**Scientist:** The starting design is a nanobody against a putative GTPase from Micromonosporaceae.

The target sequence is: MPLIRVVVLVGLFSAKVRDYQEQLDALERQVQALGIQVHGRFVQRRGISAGGVRLLTSPLSRRFLLGPGKLEQVVAACEAGNVDAVVFINELTTHQARSLTIRLGRPALTRADVIRSASGRLC

The nanobody sequence is: EVQLVESGGGLVQPGGSLTLSCAASGFSISNYLMAWYRQAPGKKRELVAFIVANFYKDYMDSVKGRFTISRDNAKNSVYLQMNSLRAEDTAVYYCAASYGSGEDFSWGQGTLVTVSS

Modelled complex:
């Protein structure tokens, strides 16, 4: 029985990134190719007026990547869907991955982690 | 009723090893994020290591490579193998369990580890 059967996908994107749906579609296909079901997708966008161009790729939280409202939505979806892990399209610092995993009660994985899971390293 | 009981603490020389155990009752640890925290005198409680699912482990940087967290679902127990102990590892070590989402933990009473010559 695979350790990861159901996930939620999450992405933080600047408002200038117009192809975020395509990026999430590609990630979803990669995840589904591993036999993993996607329960839902969550997107948070960082507006241009919030910090200009230099801050468009910055996390909204150094601890959690996401703003608190979006994070609560992801937590609720994980509980409702009996989700095994949350897959972030963004890179996560070690601090963020640790904090998110504790906050979510389930692994916070990146795209690279999902690829490693296909090799059996996460299992 | 949920209970976590730590054991295995004691006095050990620098460079020595100890294995801490945490026996859980009242719930199955397989459904929980299980963690070890420690608190040195006069300091805040800090995360040492955690394990979630059968495969995801993480450690604070200062113990990485020296400490290993593991669990035995059949014994409903979590372990912390501590090698190459240093004086700064002296602390009360607590087992913790987090059900579902959040940082709300059930805590044990702790076991004292003293690393001293």
């Amino acid at each position: 029985m695979p350790l990861i059967r159901v996930v939620v996908l999450v992405g933080l994107f600047s408002a200038k990134v117009r192809d975020y749906q395509e990026q999430l579609d590609a990630l979803e296909r990669q995840v589904q190719a591993l036999g993993i079901q996607v329960h839902g997708r969550f997107v948070q966008r960082r507006g241009i007026s919030a910090g200009g161009v230099r801050l468009l790729t910055s996390p909204l939280s150094r601890r959690f990547l996401l703003g608190p409202g979006k994070l609560e939505q992801v937590v609720a979806a994980c509980e409702a869907g009996n989700v095994d892990a949350v897959v972030f399209i963004n890179e996560l610092t070690t601090h963020q991955a640790r904090s998110l995993t504790i906050r979510l009660g389930r692994p916070a994985l990146t795209r690279a982690d999902v690829i490693r899971s296909a090799s059996g390293r996460l299992c | 009723e949920v209970q976590l009981v730590e054991s295995g603490g004691g006095l050990v020389q620098p460079g020595g090893s100890l294995t801490l155990s945490c026996a859980a009752s009242g719930f199955s640890i397989s459904n929980y994020l299980m963690a070890w925290y420690r608190q040195a005198p006069g300091k805040k409680r800090e995360l040492v290591a955690f394990i979630v699912a059968n495969f995801y482990k993480d450690y604070m940087d200062s113990v990485k490579g020296r400490f290993t967290i593991s669990r035995d679902n059949a014994k409903n127990s979590v372990y912390l193998q501590m090698n190459s102990l240093r004086a700064e590892d002296t602390a009360v070590y607590y087992c913790a369990a987090s059900y579902g989402s959040g940082e709300d933990f059930s805590w044990g009473q702790g076991t004292l580890v003293t690393v001293s010559s």

With each chain numbered sequentially, not by an antibody scheme, how does the binder sit?

**Colleague:** Every structure and binding effect here is computed, a presumably reasonable guess rather than a measurement. The binder's L33, L47, F50 and F105 cover a target helix bearing R98, T101 and I102. Binder D58 forms a salt bridge with that arginine, and the backbone of Y59 hydrogen-bonds to it. In CDR2, V52, F55 and Y56 gather around the target's loop residue P107. In CDR3, S101 and G102 hydrogen-bond to target E79 and R103 respectively.

**Scientist:** How does F55W, in CDR2, look for binding?

**Colleague:** Promising: predicted binding improves. Phenylalanine rests against target L3, I4, P107 and L122, while tryptophan meets P2, I4 and P107. The broader ring may cover this nonpolar patch better. This mutant becomes the best design so far, the base for the next edit.

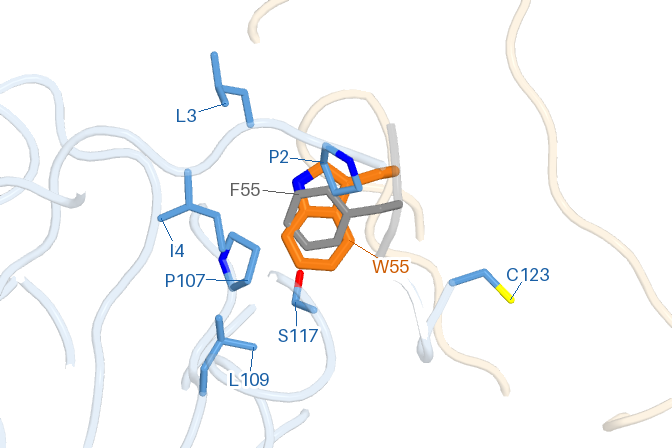
F55W, with the old side chain gray, the new one orange and target residues blue, including P2, I4 and P107. Only one of the repeated predictions is pictured each time, with dashes for its possible hydrogen bonds; the text counts only contacts that most of the models share.

**Scientist:** Does the CDR3 mutant G100R bind less or more avidly than that?

**Colleague:** More avidly, by prediction, so the edit stays. Glycine only grazes target E79, L104 and G105, and arginine only grazes E79. Opposite charges may help, but such slim contacts don't explain the gain.

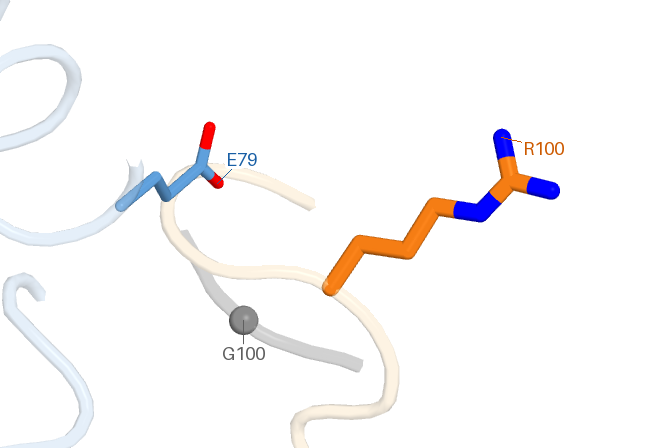
G100R beside target E79.

**Scientist:** True or false: adding S98K, S101G and G102S in CDR3 makes binding less tight.

**Colleague:** False; it is predicted to be far tighter, and all three carry forward. Binder S98 hardly reaches target I102, whereas lysine lies against it and hydrogen-bonds to its backbone. Binder S101 leans on target E79; glycine instead makes backbone hydrogen bonds to E79 and R103. Position 102 just brushes target R103 either way. Elsewhere, binder A53 meets target P107, and binder E103 nears the like-charged target E72. The loop may fit the helix more closely, but no single edit can take the credit.

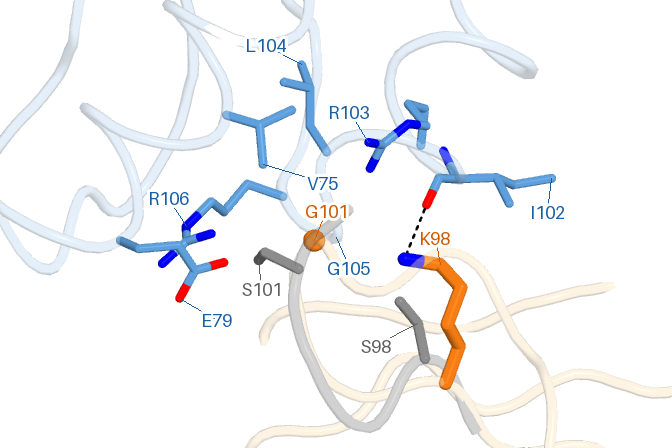
S101G and S98K with target residues including E79, I102 and R103.

**Scientist:** How does E103D look on that background?

**Colleague:** Unremarkable, with predicted binding about unchanged, so glutamate stays. The shorter aspartate keeps this CDR3 position's salt bridge to target R103. It loses the packing there but also avoids target E72's negative charge, and those effects may cancel.

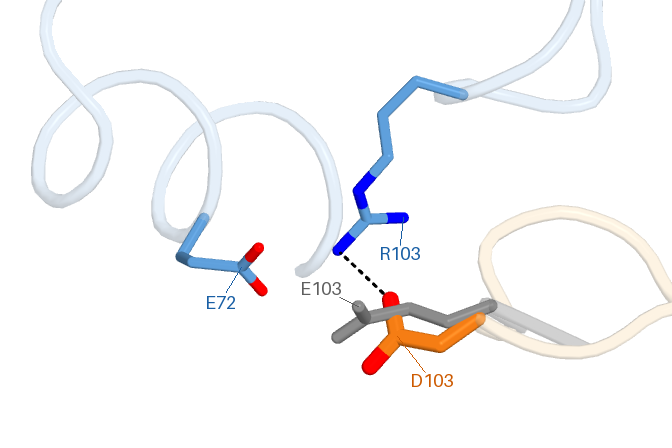
E103D with target E72 and R103.

**Scientist:** Would Y56V, R100Y and G101D together bind less or more avidly?

**Colleague:** Far less avidly, in the prediction, and they are dropped. In the best design so far, binder Y56 contacts target T101, P107 and L109. Binder R100 now has a salt bridge to target E79 and a hydrogen bond to N82, and binder G101 makes its backbone bonds. The mutant can't be placed reliably, so there are no new contacts to read. Removing a positive charge and adding a negative one near target E79 could hurt, as could shrinking Y56.

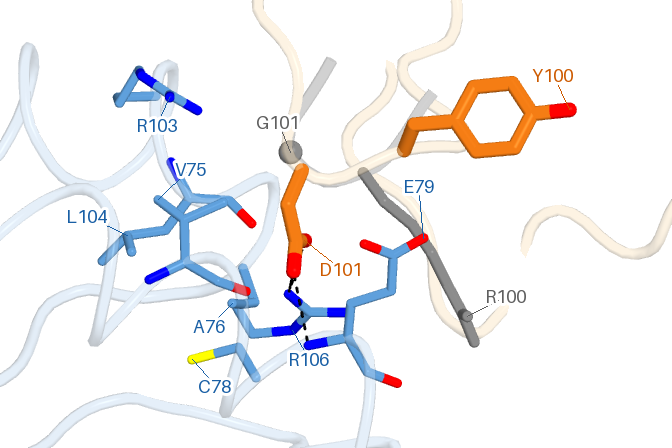
R100Y and G101D with target residues including E79, R103 and R106.

**Scientist:** True or false: R100D alone binds less tightly than the best design so far.

**Colleague:** True, far less tightly as modelled. Aspartate gains a salt bridge to target R106, but lies against E79 without arginine's bonds to E79 and N82. Binder K98 also loses its hydrogen bond to target I102. I infer that an acid beside E79 unsettles the loop, so arginine stays.

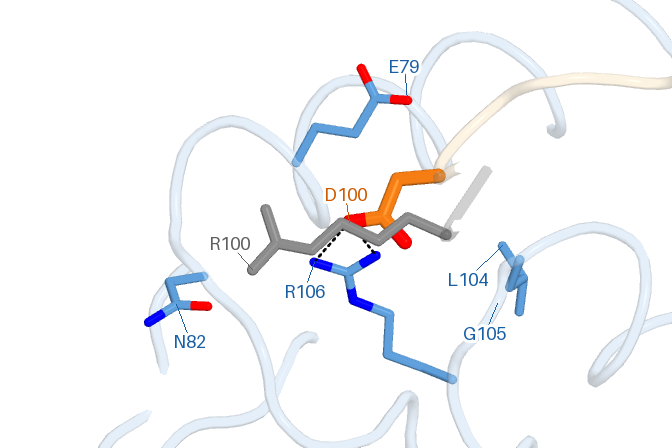
R100D with target residues including E79, N82 and R106.

**Scientist:** What is the outlook for Y56L, in CDR2?

**Colleague:** Poor; predicted binding deteriorates, and tyrosine stays. Its ring spans target T101, P107 and L109, while leucine reaches only P107. Being hydrophobic is apparently not enough without that reach.

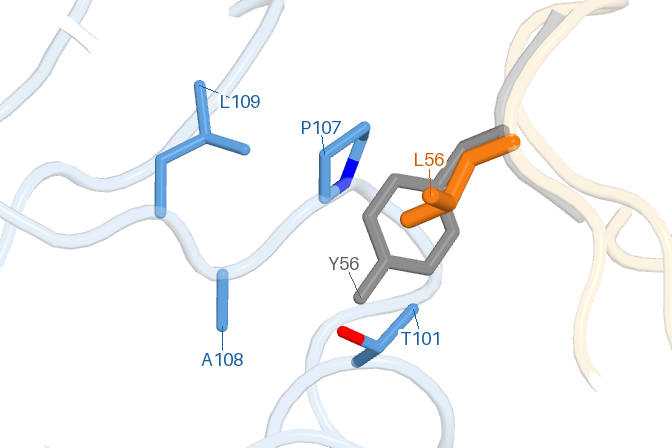
Y56L with target T101, P107, A108 and L109.

**Scientist:** Is a mutant with K98R, G101T and E103D less or more avid?

**Colleague:** Far less avid, as computed, so none is kept. Arginine at binder position 98 retains the hydrogen bond to target I102 but not lysine's packing. Threonine loses glycine's backbone bonds and merely skims target E79. Binder D103 has no lasting contact, and a new salt bridge from binder D61 to target R98 doesn't compensate. Since E103D alone is neutral, suspicion falls on the other two edits or on the combination.

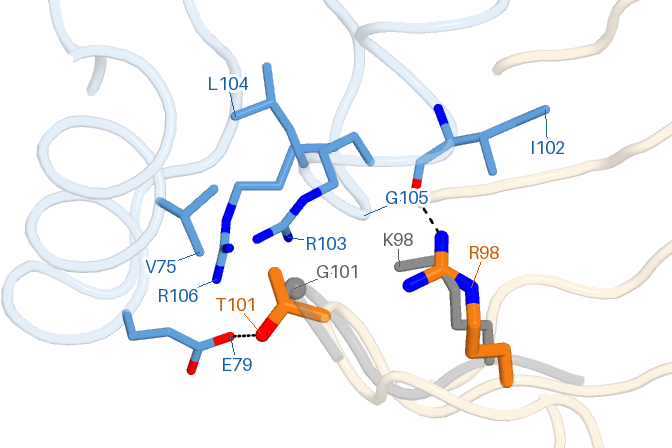
K98R and G101T with target residues including E79, I102 and R103.

**Scientist:** True or false: combining K57I and D58F in CDR2 with E103R in CDR3 loosens binding.

**Colleague:** False; predicted binding is roughly equal, and the edits aren't adopted. Position 57 makes no consistent contact either way. Binder F58 trades the salt bridge with target R98 for packing against T94 and R98, and binder Y59 loses its backbone bond. The new arginine pairs with target E72 but lies against the like-charged target R103, reversing glutamate's situation. These look like even trades.

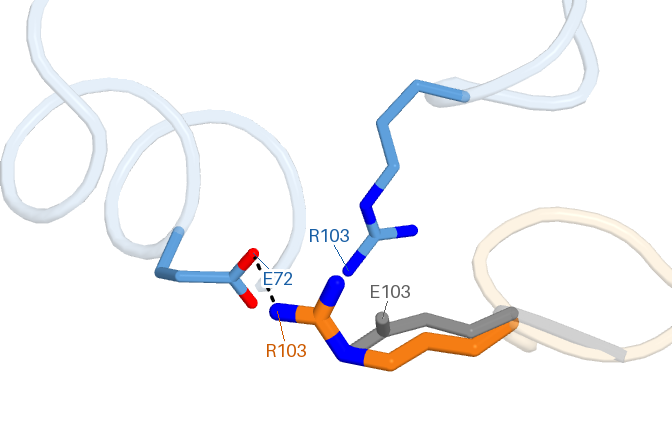
E103R with target E72 and R103.

**Scientist:** How do F50I and A53R in CDR2 look, together with S102G in CDR3?

**Colleague:** Poor; modelled binding weakens, so they are set aside. Binder F50 presses on target R98, T101 and I102, whereas isoleucine scarcely reaches the last two. Arginine swaps alanine's contact with target P107 for a salt bridge to D84 and a hydrogen bond to V83's backbone, close to the positive R106. Binder G102 gains a backbone bond to target R103, but binder Y56 loses target L109. Lost packing may outweigh the new polar bonds, though the edits aren't separated.

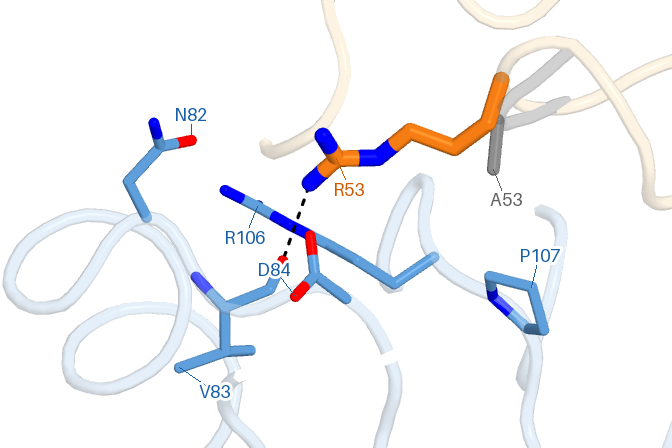
A53R with target residues including V83, D84 and R106.

**Scientist:** Does Y59E, in CDR2, bind less or more avidly?

**Colleague:** About equally, by prediction, and tyrosine remains. Its backbone bond to target R98 gives way to a glancing contact, and binder L47 leaves that arginine too. However, binder M60 now packs against it and D61 forms a salt bridge, so neighbours seem to compensate.

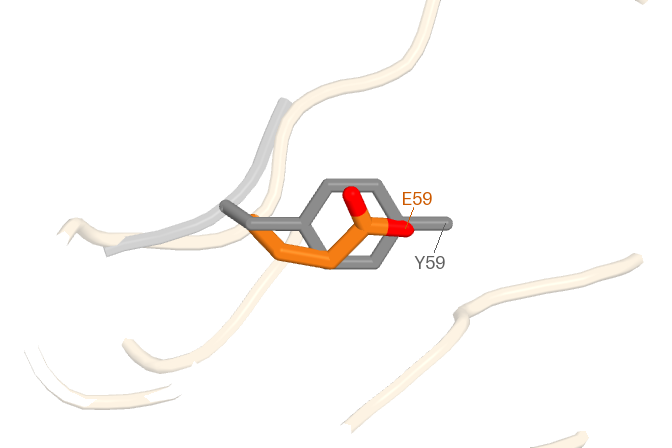
Y59E, with no target residue near enough to be drawn.

**Scientist:** True or false: the E103K mutant binds less tightly.

**Colleague:** False; expected binding is much the same, so it isn't kept. Like glutamate, lysine rests on target R103, but its salt bridge goes to target E72. Between these opposite charges, either sign finds one attraction and one repulsion, which may explain the tolerance.

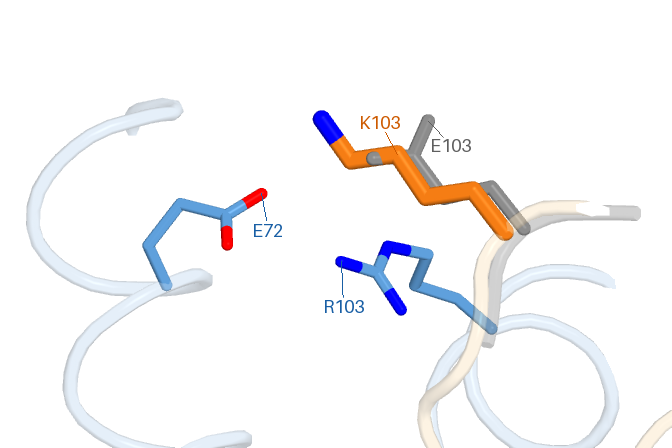
E103K with target E72 and R103.

**Scientist:** How does Y56W look for binding?

**Colleague:** Poor; computed binding declines, and tyrosine stays again. Tryptophan keeps target P107 and L109 but loses T101, which leucine also misses. Tyrosine's shape seems better suited to touching the helix and the loop at once.

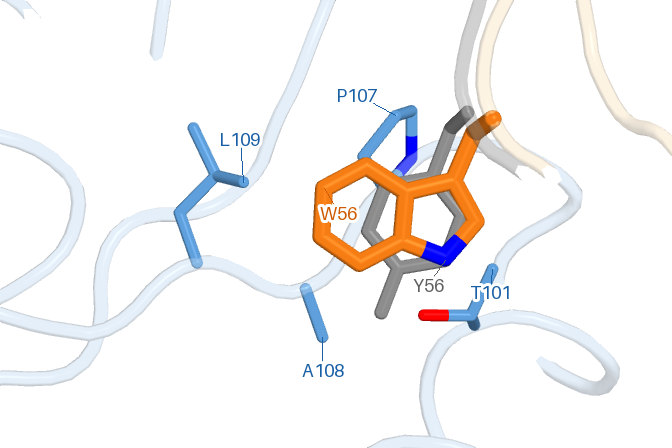
Y56W with target T101, P107, A108 and L109.

**Scientist:** And D58F by itself, less or more avid?

**Colleague:** About equally avid in the model, so aspartate remains. Its salt bridge to target R98 goes, along with binder Y59's backbone bond. In exchange, phenylalanine lies against target T94 and R98, while binder L33 meets target T101 and binder M60 meets target R98. Packing can apparently replace charge pairing here.

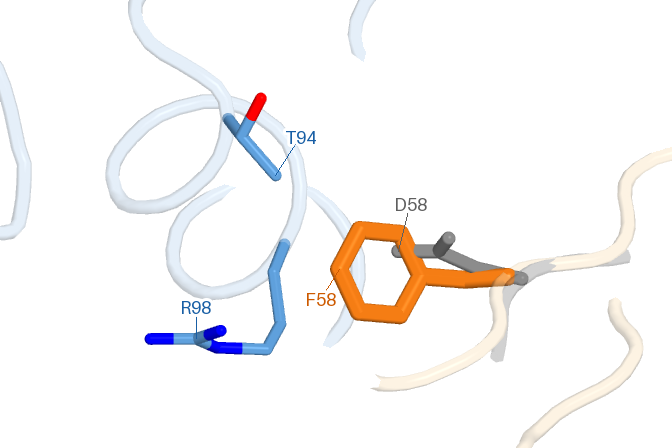
D58F with target T94 and R98.

**Scientist:** True or false: S102R, in CDR3, weakens binding.

**Colleague:** False; predicted binding is roughly equal, and serine stays. Both residues only brush target R103, so this side chain probably contributes little.

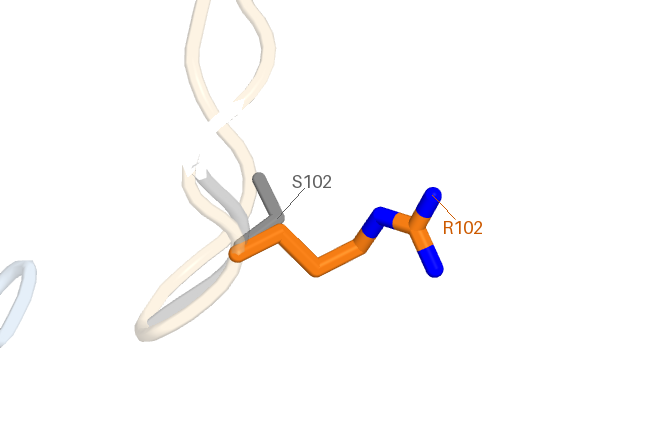
S102R, with no target residue close enough to show.

**Scientist:** What are the prospects for R100K?

**Colleague:** Unremarkable, with modelled binding about unchanged, so arginine is retained. Lysine still lies against target E79 and near R106, but lacks the salt bridge to E79 and the hydrogen bond to N82. Taken with the aspartate result, this suggests that a long, positive side chain matters more than those particular bonds.

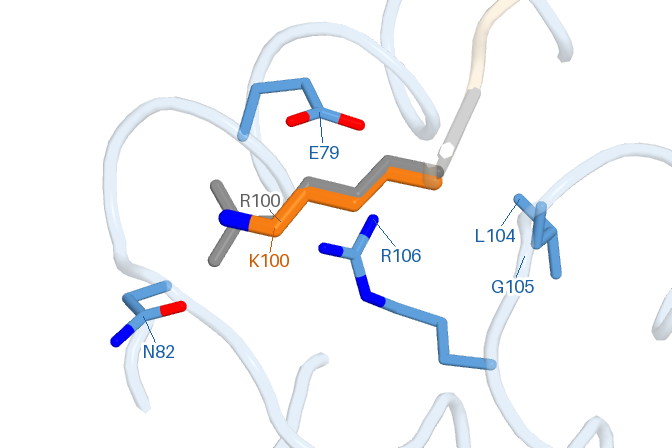
R100K with target residues including E79, N82 and R106.

**Scientist:** Does W55L bind less or more avidly than the best design so far?

**Colleague:** Less avidly, by prediction, so tryptophan stays. In that design it covers target L3, I4, P107 and L109. Leucine only grazes target P2, and binder Y56 loses target L109 as well. The large ring probably both fills the patch and supports its neighbour.

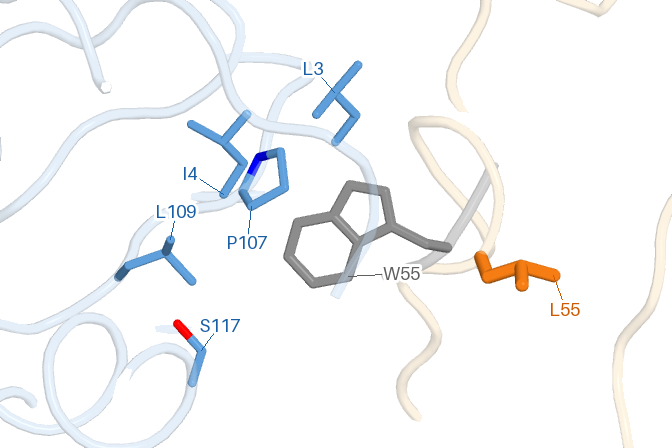
W55L with target residues including L3, I4, P107 and L109.

**Scientist:** Which design comes out best overall?

**Colleague:** The one carrying F55W, S98K, G100R, S101G and G102S. It is predicted to bind far better than the start, with a confidently modelled interface.

Its sequence is: EVQLVESGGGLVQPGGSLTLSCAASGFSISNYLMAWYRQAPGKKRELVAFIVANWYKDYMDSVKGRFTISRDNAKNSVYLQMNSLRAEDTAVYYCAAKYRGSEDFSWGQGTLVTVSS

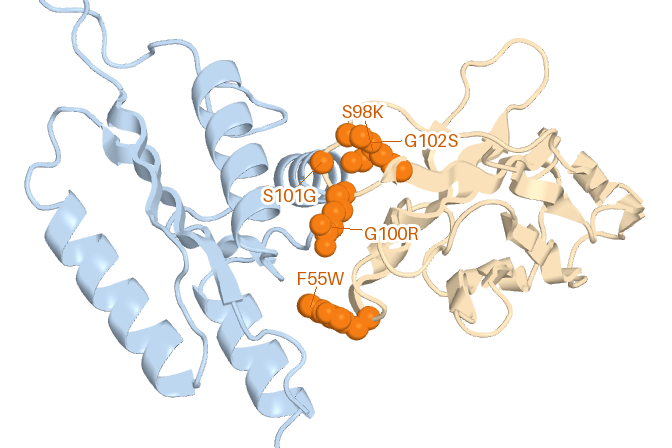
The whole final complex, with the target pale blue, the binder pale orange and side chains that differ from the start as orange spheres.

**Scientist:** So what does this target want from a binder?

**Colleague:** The predictions favor aromatic packing from CDR2: tryptophan at 55 on the nonpolar patch around target P107, tyrosine at 56 spanning target T101 and L109, and probably phenylalanine at 50 on the helix. In CDR3 they favor arginine or lysine at 100, beside target E79. They also favor lysine at 98 against target I102 and glycine at 101 for backbone hydrogen bonds, though that evidence comes from combined edits.

Binder positions 58, 59, 102 and 103 tolerate the single edits tried, and a new salt bridge is no guarantee of better predicted binding. The predictions argue against an acid at 100, leucine at 55 or 56, tryptophan at 56 and, less certainly, replacing the glycine at 101.